# Tuning a nanobody against a Brachyspira BspA-like surface antigen

Target, a Brachyspira BspA-like protein (possibly a single domain): MEGISALTTVLLPPIQQITAGFFKDCTSLVNVKIPSSIIKINDNSFENCTSLKNIEYLGTSPNALTASPFTSVSPTDLYLPNAASNPNDNRWDNFLGVSWTSIHYGNSITY

Starting nanobody: QVQLQESGGGLVQAGGSLRLSCAASGNKSSTYLLGWYRQAPGKEREFVAAILVSGNTLYADSVKGRFTISRDNAKNTVYLQMNSLKPEDTAVYYCASFSRLYWGQGTQVTVSS

Here is the predicted structure of the unmutated complex.
């Protein structure tokens, strides 16, 4: 299937799992919003999403989703609209297997 | 923005089939991930199915094997083929864009026993 180079923002459907390769080659995908219902994202779901930058997670606990779906891509910004900064708890720092450049507590991605 | 128009709802007996259509208009990023929610009276809106412009699909567990989502990119139209319908499938079905979280006005599906 031809890549979807025009796709810039996706709210993932509120299912429990995202299948392997669902977004493969979405080279224009920049923003992904992850609902709290998702408990698994396959490692290659975002293969070759070379523009991926911003991830928003709607859940409140970093332990609710332990996937590492970004092994082939390097997002930099994590948005946590429903979580607050806690200097005694660093578990968000590597959420989803990423060393985040910026974590935006209490904020959503804006377009 | 995106415009979504649903059609194809109606009354059907249990075990029957219906095919819903959703005509979409808008820029490519607004129509790249389309799908369906449904809402029964007194219940929260429930995800049904989604389809990426590539053709890749996702389904809620409650409809897997019975419902099929498809799209015709030339017409910018998404279809939901609903087979083996049950009374619990009775709901208003909303076409949705998952790129900007817009949905249409909905089409009623009623499954009688």
């Amino acid at each position: 299937m031809e890549g979807i180079s025009a796709l810039t923002t996706v709210l993932l459907p509120p299912i429990q799992q995202i299948t392997a390769g669902f977004f493969k080659d979405c080279t224009s995908l920049v923003n992904v919003k992850i609902p709290s219902s998702i408990i698994k994202i396959n490692d290659n779901s975002f293969e070759n999403c070379t523009s991926l930058k911003n991830i928003e997670y709607l859940g409140t606990s970093p332990n609710a989703l332990t996937a590492s779906p970004f092994t082939s891509v390097s997002p930099t910004d994590l948005y946590l609209p429903n979580a607050a900064s806690n200097p005694n708890d660093n578990r968000w720092d590597n959420f989803l297997g990423v060393s985040w450049t910026s974590i935006h507590y209490g904020n959503s991605i804006t377009y | 923005q995106v415009q979504l128009q649903e059609s194809g709802g109606g009354l059907v007996q249990a075990g029957g089939s219906l095919r819903l259509s959703c005509a979409a208009s808008g820029n490519k990023s607004s129509t790249y991930l389309l799908g369906w929610y449904r809402q029964a009276p007194g219940k929260e809106r429930e995800f049904v199915a989604a389809i990426l412009v590539s053709g890749n699909t996702l389904y809620a567990d409650s409809v897997k094997g019975r419902f099929t989502i498809s799209r015709d990119n030339a017409k910018n139209t998404v279809y939901l083929q609903m087979n083996s319908l049950k009374p619990e499938d009775t709901a208003v079905y909303y076409c949705a864009s998952f790129s900007r979280l817009y949905w249409g006005q909905g089409t009623q599906v009623t499954v009688s026993s």

The site was a mostly hydrophobic patch near the target's N-terminus, spanning helical Ile4 and Ala6, a strand carrying Val10 and Leu11, and loop residues including Leu7, Pro13, Ile15, Phe22 and Phe23. Numbering runs sequentially along each chain, not by an antibody scheme. All structures and binding effects here came from calculation rather than experiment.

## 1. p.Leu33Phe, p.Leu52Phe and p.Leu101Met

Nanobody Leu33 (CDR1) touched target Phe22, Leu52 (CDR2) met Ile4, Phe22 and Phe23, and Leu101 (CDR3) met Leu11. This mutant was a better predicted binder and became the baseline.

Phe33 additionally reached Val10, Pro13 and Phe23, Phe52 traded Ile4 for Leu7 and Cys26, and Met101 kept Leu11. Broader hydrophobic coverage probably helped, though no single change could be credited.

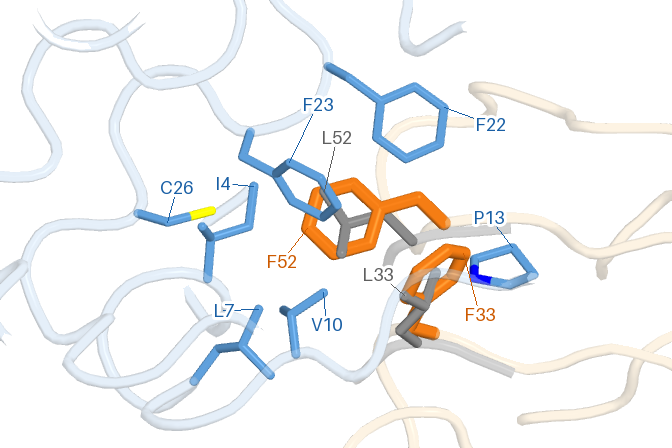
Nanobody p.Leu33Phe and p.Leu52Phe (old side chains gray, new orange) with target residues in blue, including Ile4, Val10, Phe22 and Phe23. Only one of the repeated predictions is pictured each time, with dashes for its possible hydrogen bonds; the text counts only contacts that most of the models share.

## 2. p.Ser29Asn and p.Phe98Ala

In the baseline, Ser29 touched target Ala6, while Phe98 (CDR3) lay against Pro13 and formed a backbone-to-backbone hydrogen bond with Leu11. The pair was predicted to be strongly deleterious.

Asn29 retained Ala6, but Ala98 lost both interactions, and Met101 left Leu11. The ring may have held CDR3 against the target strand.

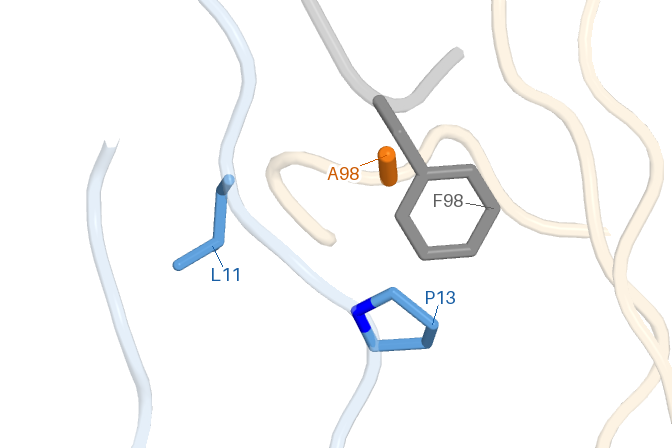
Nanobody p.Phe98Ala beside target Leu11 and Pro13.

## 3. p.Phe52Leu and p.Leu58Met

Nanobody Phe52 contacted target Leu7, Phe22, Phe23 and Cys26, and Leu58 covered Pro13, Ile15 and Phe22. The result was a better predicted binder, so both changes were kept.

Leu52 recovered Ile4 while leaving Leu7 and Cys26, Met58 kept the same partners, and Val53 gained Gly3. CDR2 may have settled better against the helix.

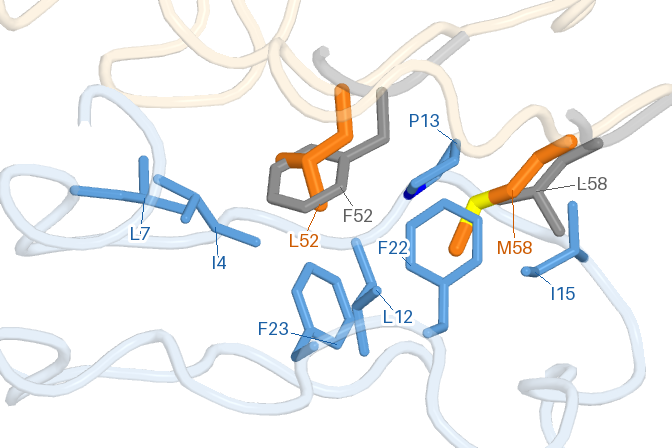
Nanobody p.Leu58Met and p.Phe52Leu near target Ile4, Pro13, Ile15 and Phe22.

## 4. p.Leu52Ile and p.Met58Val

The baseline's Leu52 bridged target Ile4, Phe22 and Phe23, while Met58 spanned Pro13, Ile15 and Phe22. Together, these changes gave a poorer predicted binder.

Ile52 retained only Phe22 and Val58 lost Pro13, although Ser54 picked up Ile4. Both replacements branch close to the backbone, which probably limited their reach.

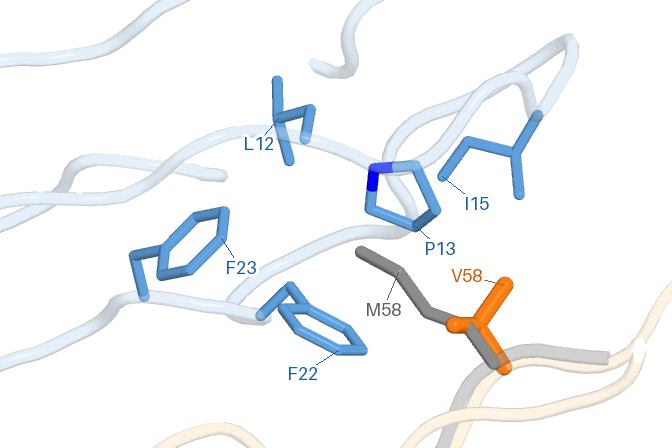
Nanobody p.Met58Val with target Pro13, Ile15 and Phe22.

## 5. p.Leu52Phe

Here only nanobody Leu52, the partner of target Ile4, Phe22 and Phe23, was replaced. The change was predicted to be deleterious.

Phe52 again exchanged Ile4 for Leu7 and Cys26, and Val53 lost Gly3. Leucine apparently fitted the helix better, suggesting that the first mutant had improved despite its Phe52.

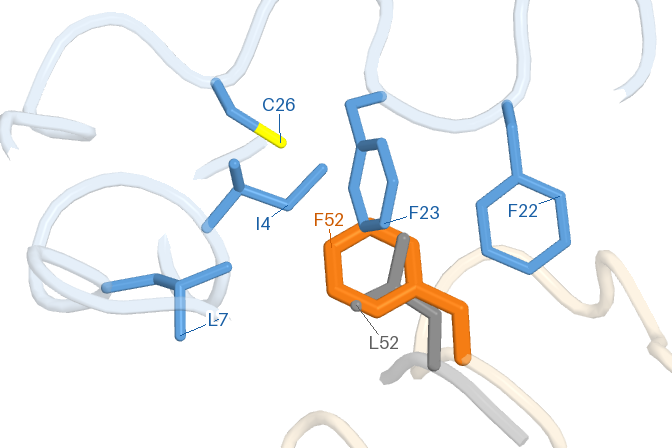
Nanobody p.Leu52Phe among target Ile4, Leu7, Phe22, Phe23 and Cys26.

## 6. p.Val53Pro

Nanobody Val53 rested on target Gly3 and Ile4. With proline there, the mutant was a poorer predicted binder.

Pro53 made no lasting contact, Tyr32 lost Ala6, and Phe33 lost Phe23. Proline's constrained backbone may have reshaped CDR2 and disturbed neighboring CDR1.

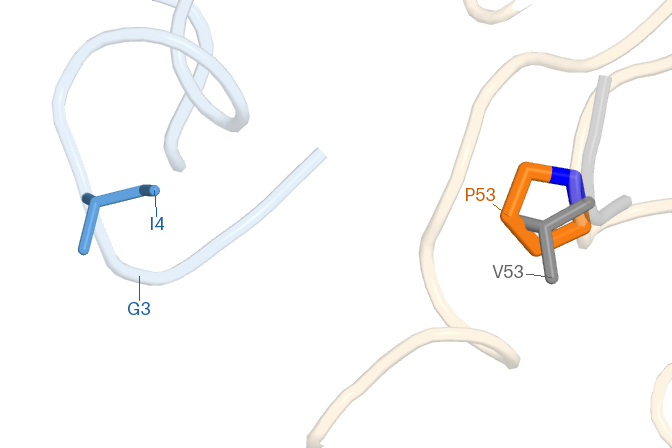
Nanobody p.Val53Pro next to target Gly3 and Ile4.

## 7. p.Phe33Trp, p.Leu52Phe and p.Phe98Gly

The baseline's Phe33 touched target Val10, Phe22 and Phe23, Leu52 touched Ile4 and the same phenylalanines, and Phe98 held Leu11 and Pro13. The combination was a much poorer predicted binder.

It could not be placed reliably on the target, so no contacts explained the result. Crowding around Phe22 and a floppier CDR3 were both plausible.

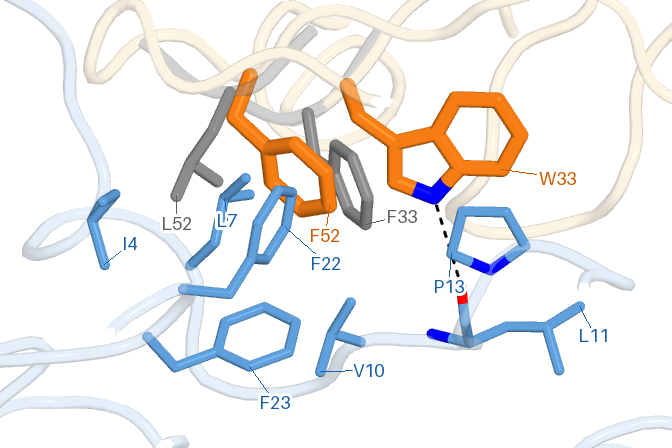
Nanobody p.Leu52Phe and p.Phe33Trp with target Ile4, Val10, Phe22 and Phe23.

## 8. p.Met58Val and p.Phe98Leu

Nanobody Met58 and Phe98 shared target Pro13; the former also met Ile15 and Phe22, and the latter bonded to Leu11. Replacing both was predicted to be highly deleterious.

Leu98 preserved the backbone hydrogen bond and touched Val10, but neither new residue reached Pro13. Uncovering that proline was the likely cost, since aromatic rings and long nonpolar chains sit well against it.

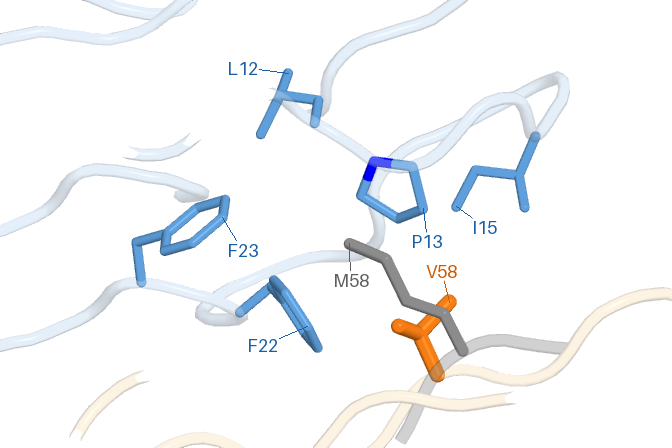
Nanobody p.Met58Val facing target Pro13, Ile15 and Phe22.

## 9. p.Phe33Met, p.Met58Trp and p.Phe98Met

Between them, nanobody Phe33, Met58 and Phe98 engaged target Val10, Leu11, Pro13, Ile15, Phe22 and Phe23. A far poorer predicted binder resulted.

No dependable binding geometry emerged, leaving the cause open. Every replacement was hydrophobic, so shape presumably mattered too.

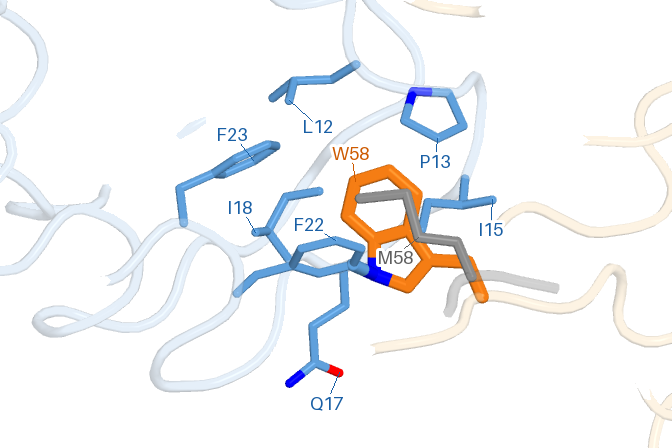
Nanobody p.Met58Trp near target Pro13, Ile15, Ile18 and Phe22.

## 10. p.Tyr32Ala

Tyr32 in the nanobody's CDR1 lay against target Gly3, Ala6 and Leu7. The change was predicted to be beneficial and entered the baseline.

Ala32 touched only Leu7, but Ser29 now hydrogen-bonded to Thr8 and the backbone of Ala6. Removing the bulky ring probably let CDR1 sit more comfortably on the target.

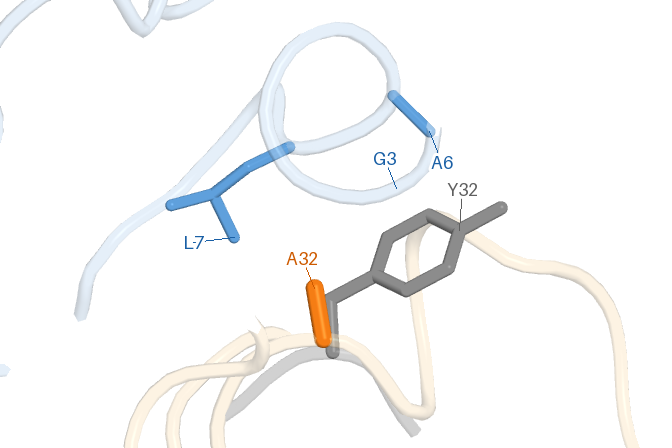
Nanobody p.Tyr32Ala beside target Gly3, Ala6 and Leu7.

## 11. p.Asn56Met and p.Met101Asp

Nanobody Asn56 touched target Phe22 and hydrogen-bonded to its backbone, while Met101 leaned on Leu11. This pair was predicted to be roughly neutral and was not kept.

Met56 still touched Phe22 without the bond, Asp101 only grazed Leu11, and Ser29 lost its hydrogen bonds. The contacts did not explain this tolerance, but it suggested those bonds were not essential.

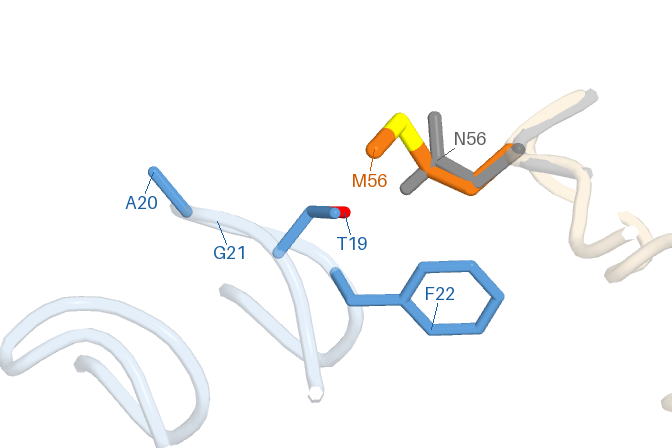
Nanobody p.Asn56Met with target Gly21 and Phe22.

## 12. p.Phe33Ile, p.Leu52Phe and p.Ser99Asp

Nanobody Phe33 and Leu52 shared target Phe22 and Phe23, whereas Ser99 merely brushed Leu7, Thr9 and Leu11. The changes were predicted to be severely deleterious.

The modelled complex was too uncertain to interpret. Phe52 had already been unfavorable alone, and losing the ring at 33 or placing a charge near leucines could have added to that.

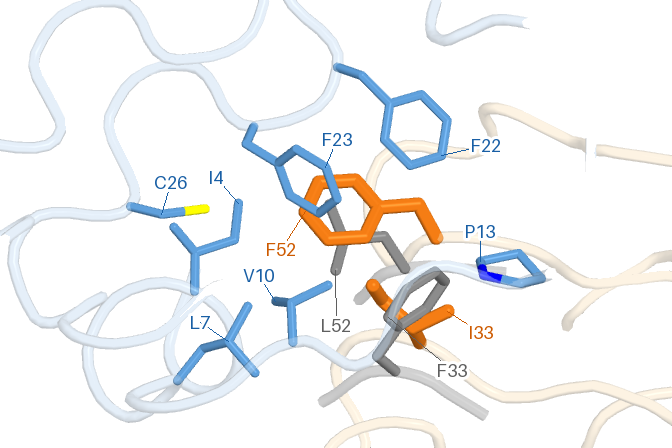
Nanobody p.Leu52Phe and p.Phe33Ile among target Leu7, Val10, Phe22 and Phe23.

## 13. p.Ala32Arg, p.Phe98Tyr and p.Ser99Ala

The baseline's Ala32 touched target Leu7, Phe98 engaged Leu11 and Pro13, and Ser99 skimmed Leu7, Thr9 and Leu11. This mutant was a poorer predicted binder.

Tyr98 and Ala99 kept their predecessors' contacts, and Arg32 even added a hydrogen bond to the Gly3 backbone. The contacts gave no clear cause, though renewed bulk at 32 or burial of the tyrosine hydroxyl might have hurt.

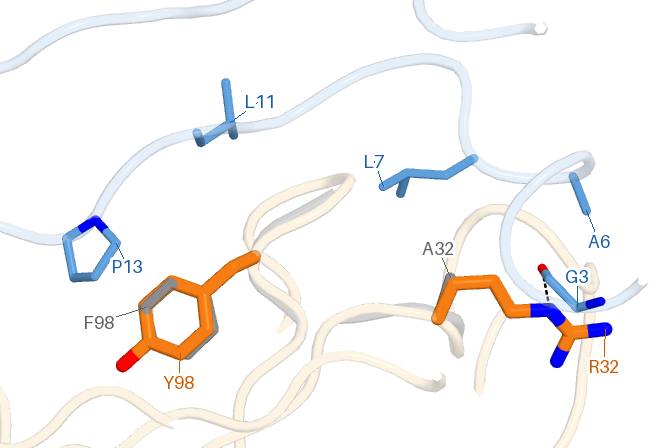
Nanobody p.Phe98Tyr and p.Ala32Arg with target Gly3, Leu7, Leu11 and Pro13.

## 14. p.Ser54Thr and p.Met101Gln

Nanobody Ser54 lay just within reach of target Met1 and Ile4, and Met101 contacted Leu11. Predicted binding was essentially unchanged, and the baseline stayed.

Thr54 settled against Ile4, while Gln101 made only glancing contact with Leu11 and Lys33. Either both positions were peripheral, or a small gain offset a small loss.

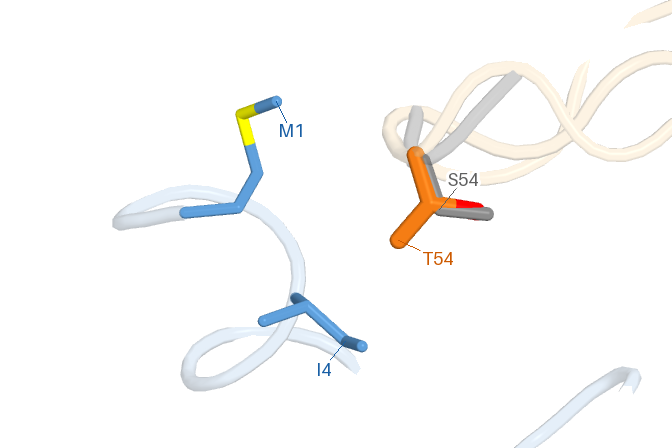
Nanobody p.Ser54Thr next to target Met1 and Ile4.

## 15. p.Phe33Val, p.Val53Ile and p.Met101Ser

In the baseline, Phe33 covered target Val10, Phe22 and Phe23, Val53 met Gly3 and Ile4, and Met101 met Leu11. The outcome was a much poorer predicted binder.

Val33 touched Leu7 and Phe22 but lost Val10 and Phe23. Ile53 kept its partners, and Ser101 hardly reached Leu11. Elsewhere, Ser29 lost its hydrogen bonds and Phe47 left Pro14, while Asn56 gained a bond to Gly21 and Met58 reached Ile18. Since polar residues at 101 had been tolerated, the shrunken side chain at 33 was the likeliest cause.

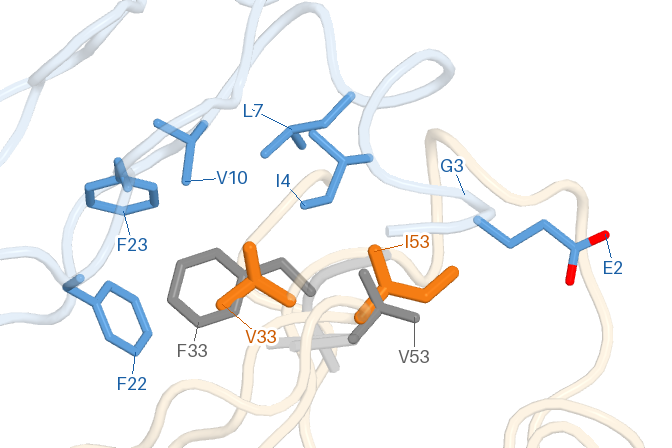
Nanobody p.Phe33Val and p.Val53Ile near target Ile4, Val10, Phe22 and Phe23.

## 16. p.Leu52Tyr and p.Asn56Tyr

Nanobody Leu52 sat among target Ile4, Phe22 and Phe23, and Asn56 bonded to the Phe22 backbone. The two tyrosines were predicted to be strongly deleterious.

Tyr52 hydrogen-bonded to the Ile4 backbone and reached Leu7 and Cys26, but lost Phe23. Tyr56 touched Gly21 and Phe22 without the old bond, and Val53 lost Gly3. As with phenylalanine, a ring at 52 may have displaced CDR2, though Tyr56 could also have contributed.

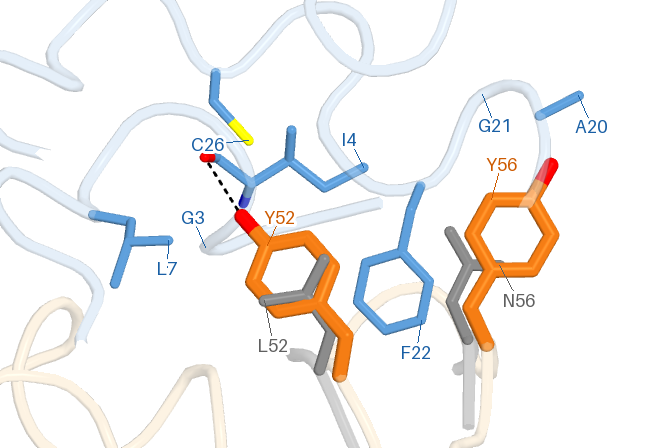
Nanobody p.Leu52Tyr and p.Asn56Tyr with target Ile4, Leu7, Gly21 and Phe22.

## The final design and what the target favors

Mutant 10 finished best, carrying p.Tyr32Ala, p.Leu33Phe, p.Leu58Met and p.Leu101Met. It was a far better predicted binder than the starting nanobody, with a confidently modelled interface.

Final nanobody: QVQLQESGGGLVQAGGSLRLSCAASGNKSSTAFLGWYRQAPGKEREFVAAILVSGNTMYADSVKGRFTISRDNAKNTVYLQMNSLKPEDTAVYYCASFSRMYWGQGTQVTVSS

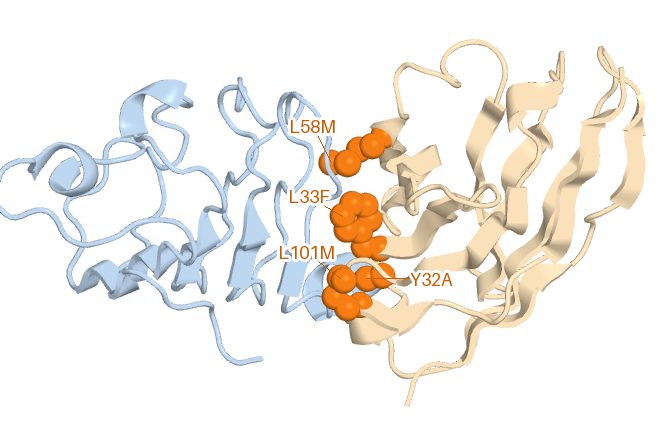
The final complex, with the target pale blue, the nanobody pale orange and side chains differing from the start as orange spheres.

The predictions favored well-fitted hydrophobic side chains around target Phe22, Phe23 and Pro13. On the nanobody, that meant Phe33 over Val10, Phe22 and Phe23, Leu52 and Val53 against the helix at Ile4, and a long residue such as Met58 reaching Pro13. Phe98 covered that proline while pairing its backbone with Leu11, and framework Phe47, never varied, lay along Pro13, Pro14 and Ile15. A small residue was preferred at 32, while 54, 56 and 101 appeared more forgiving.

The predictions disfavored rings at 52, proline at 53, and every mutant replacing Phe33, Met58 or Phe98, although those replacements always came with other changes. Added hydrogen bonds did not guarantee better predicted binding, and keeping the hydrophobic patch snugly covered seemed to matter more.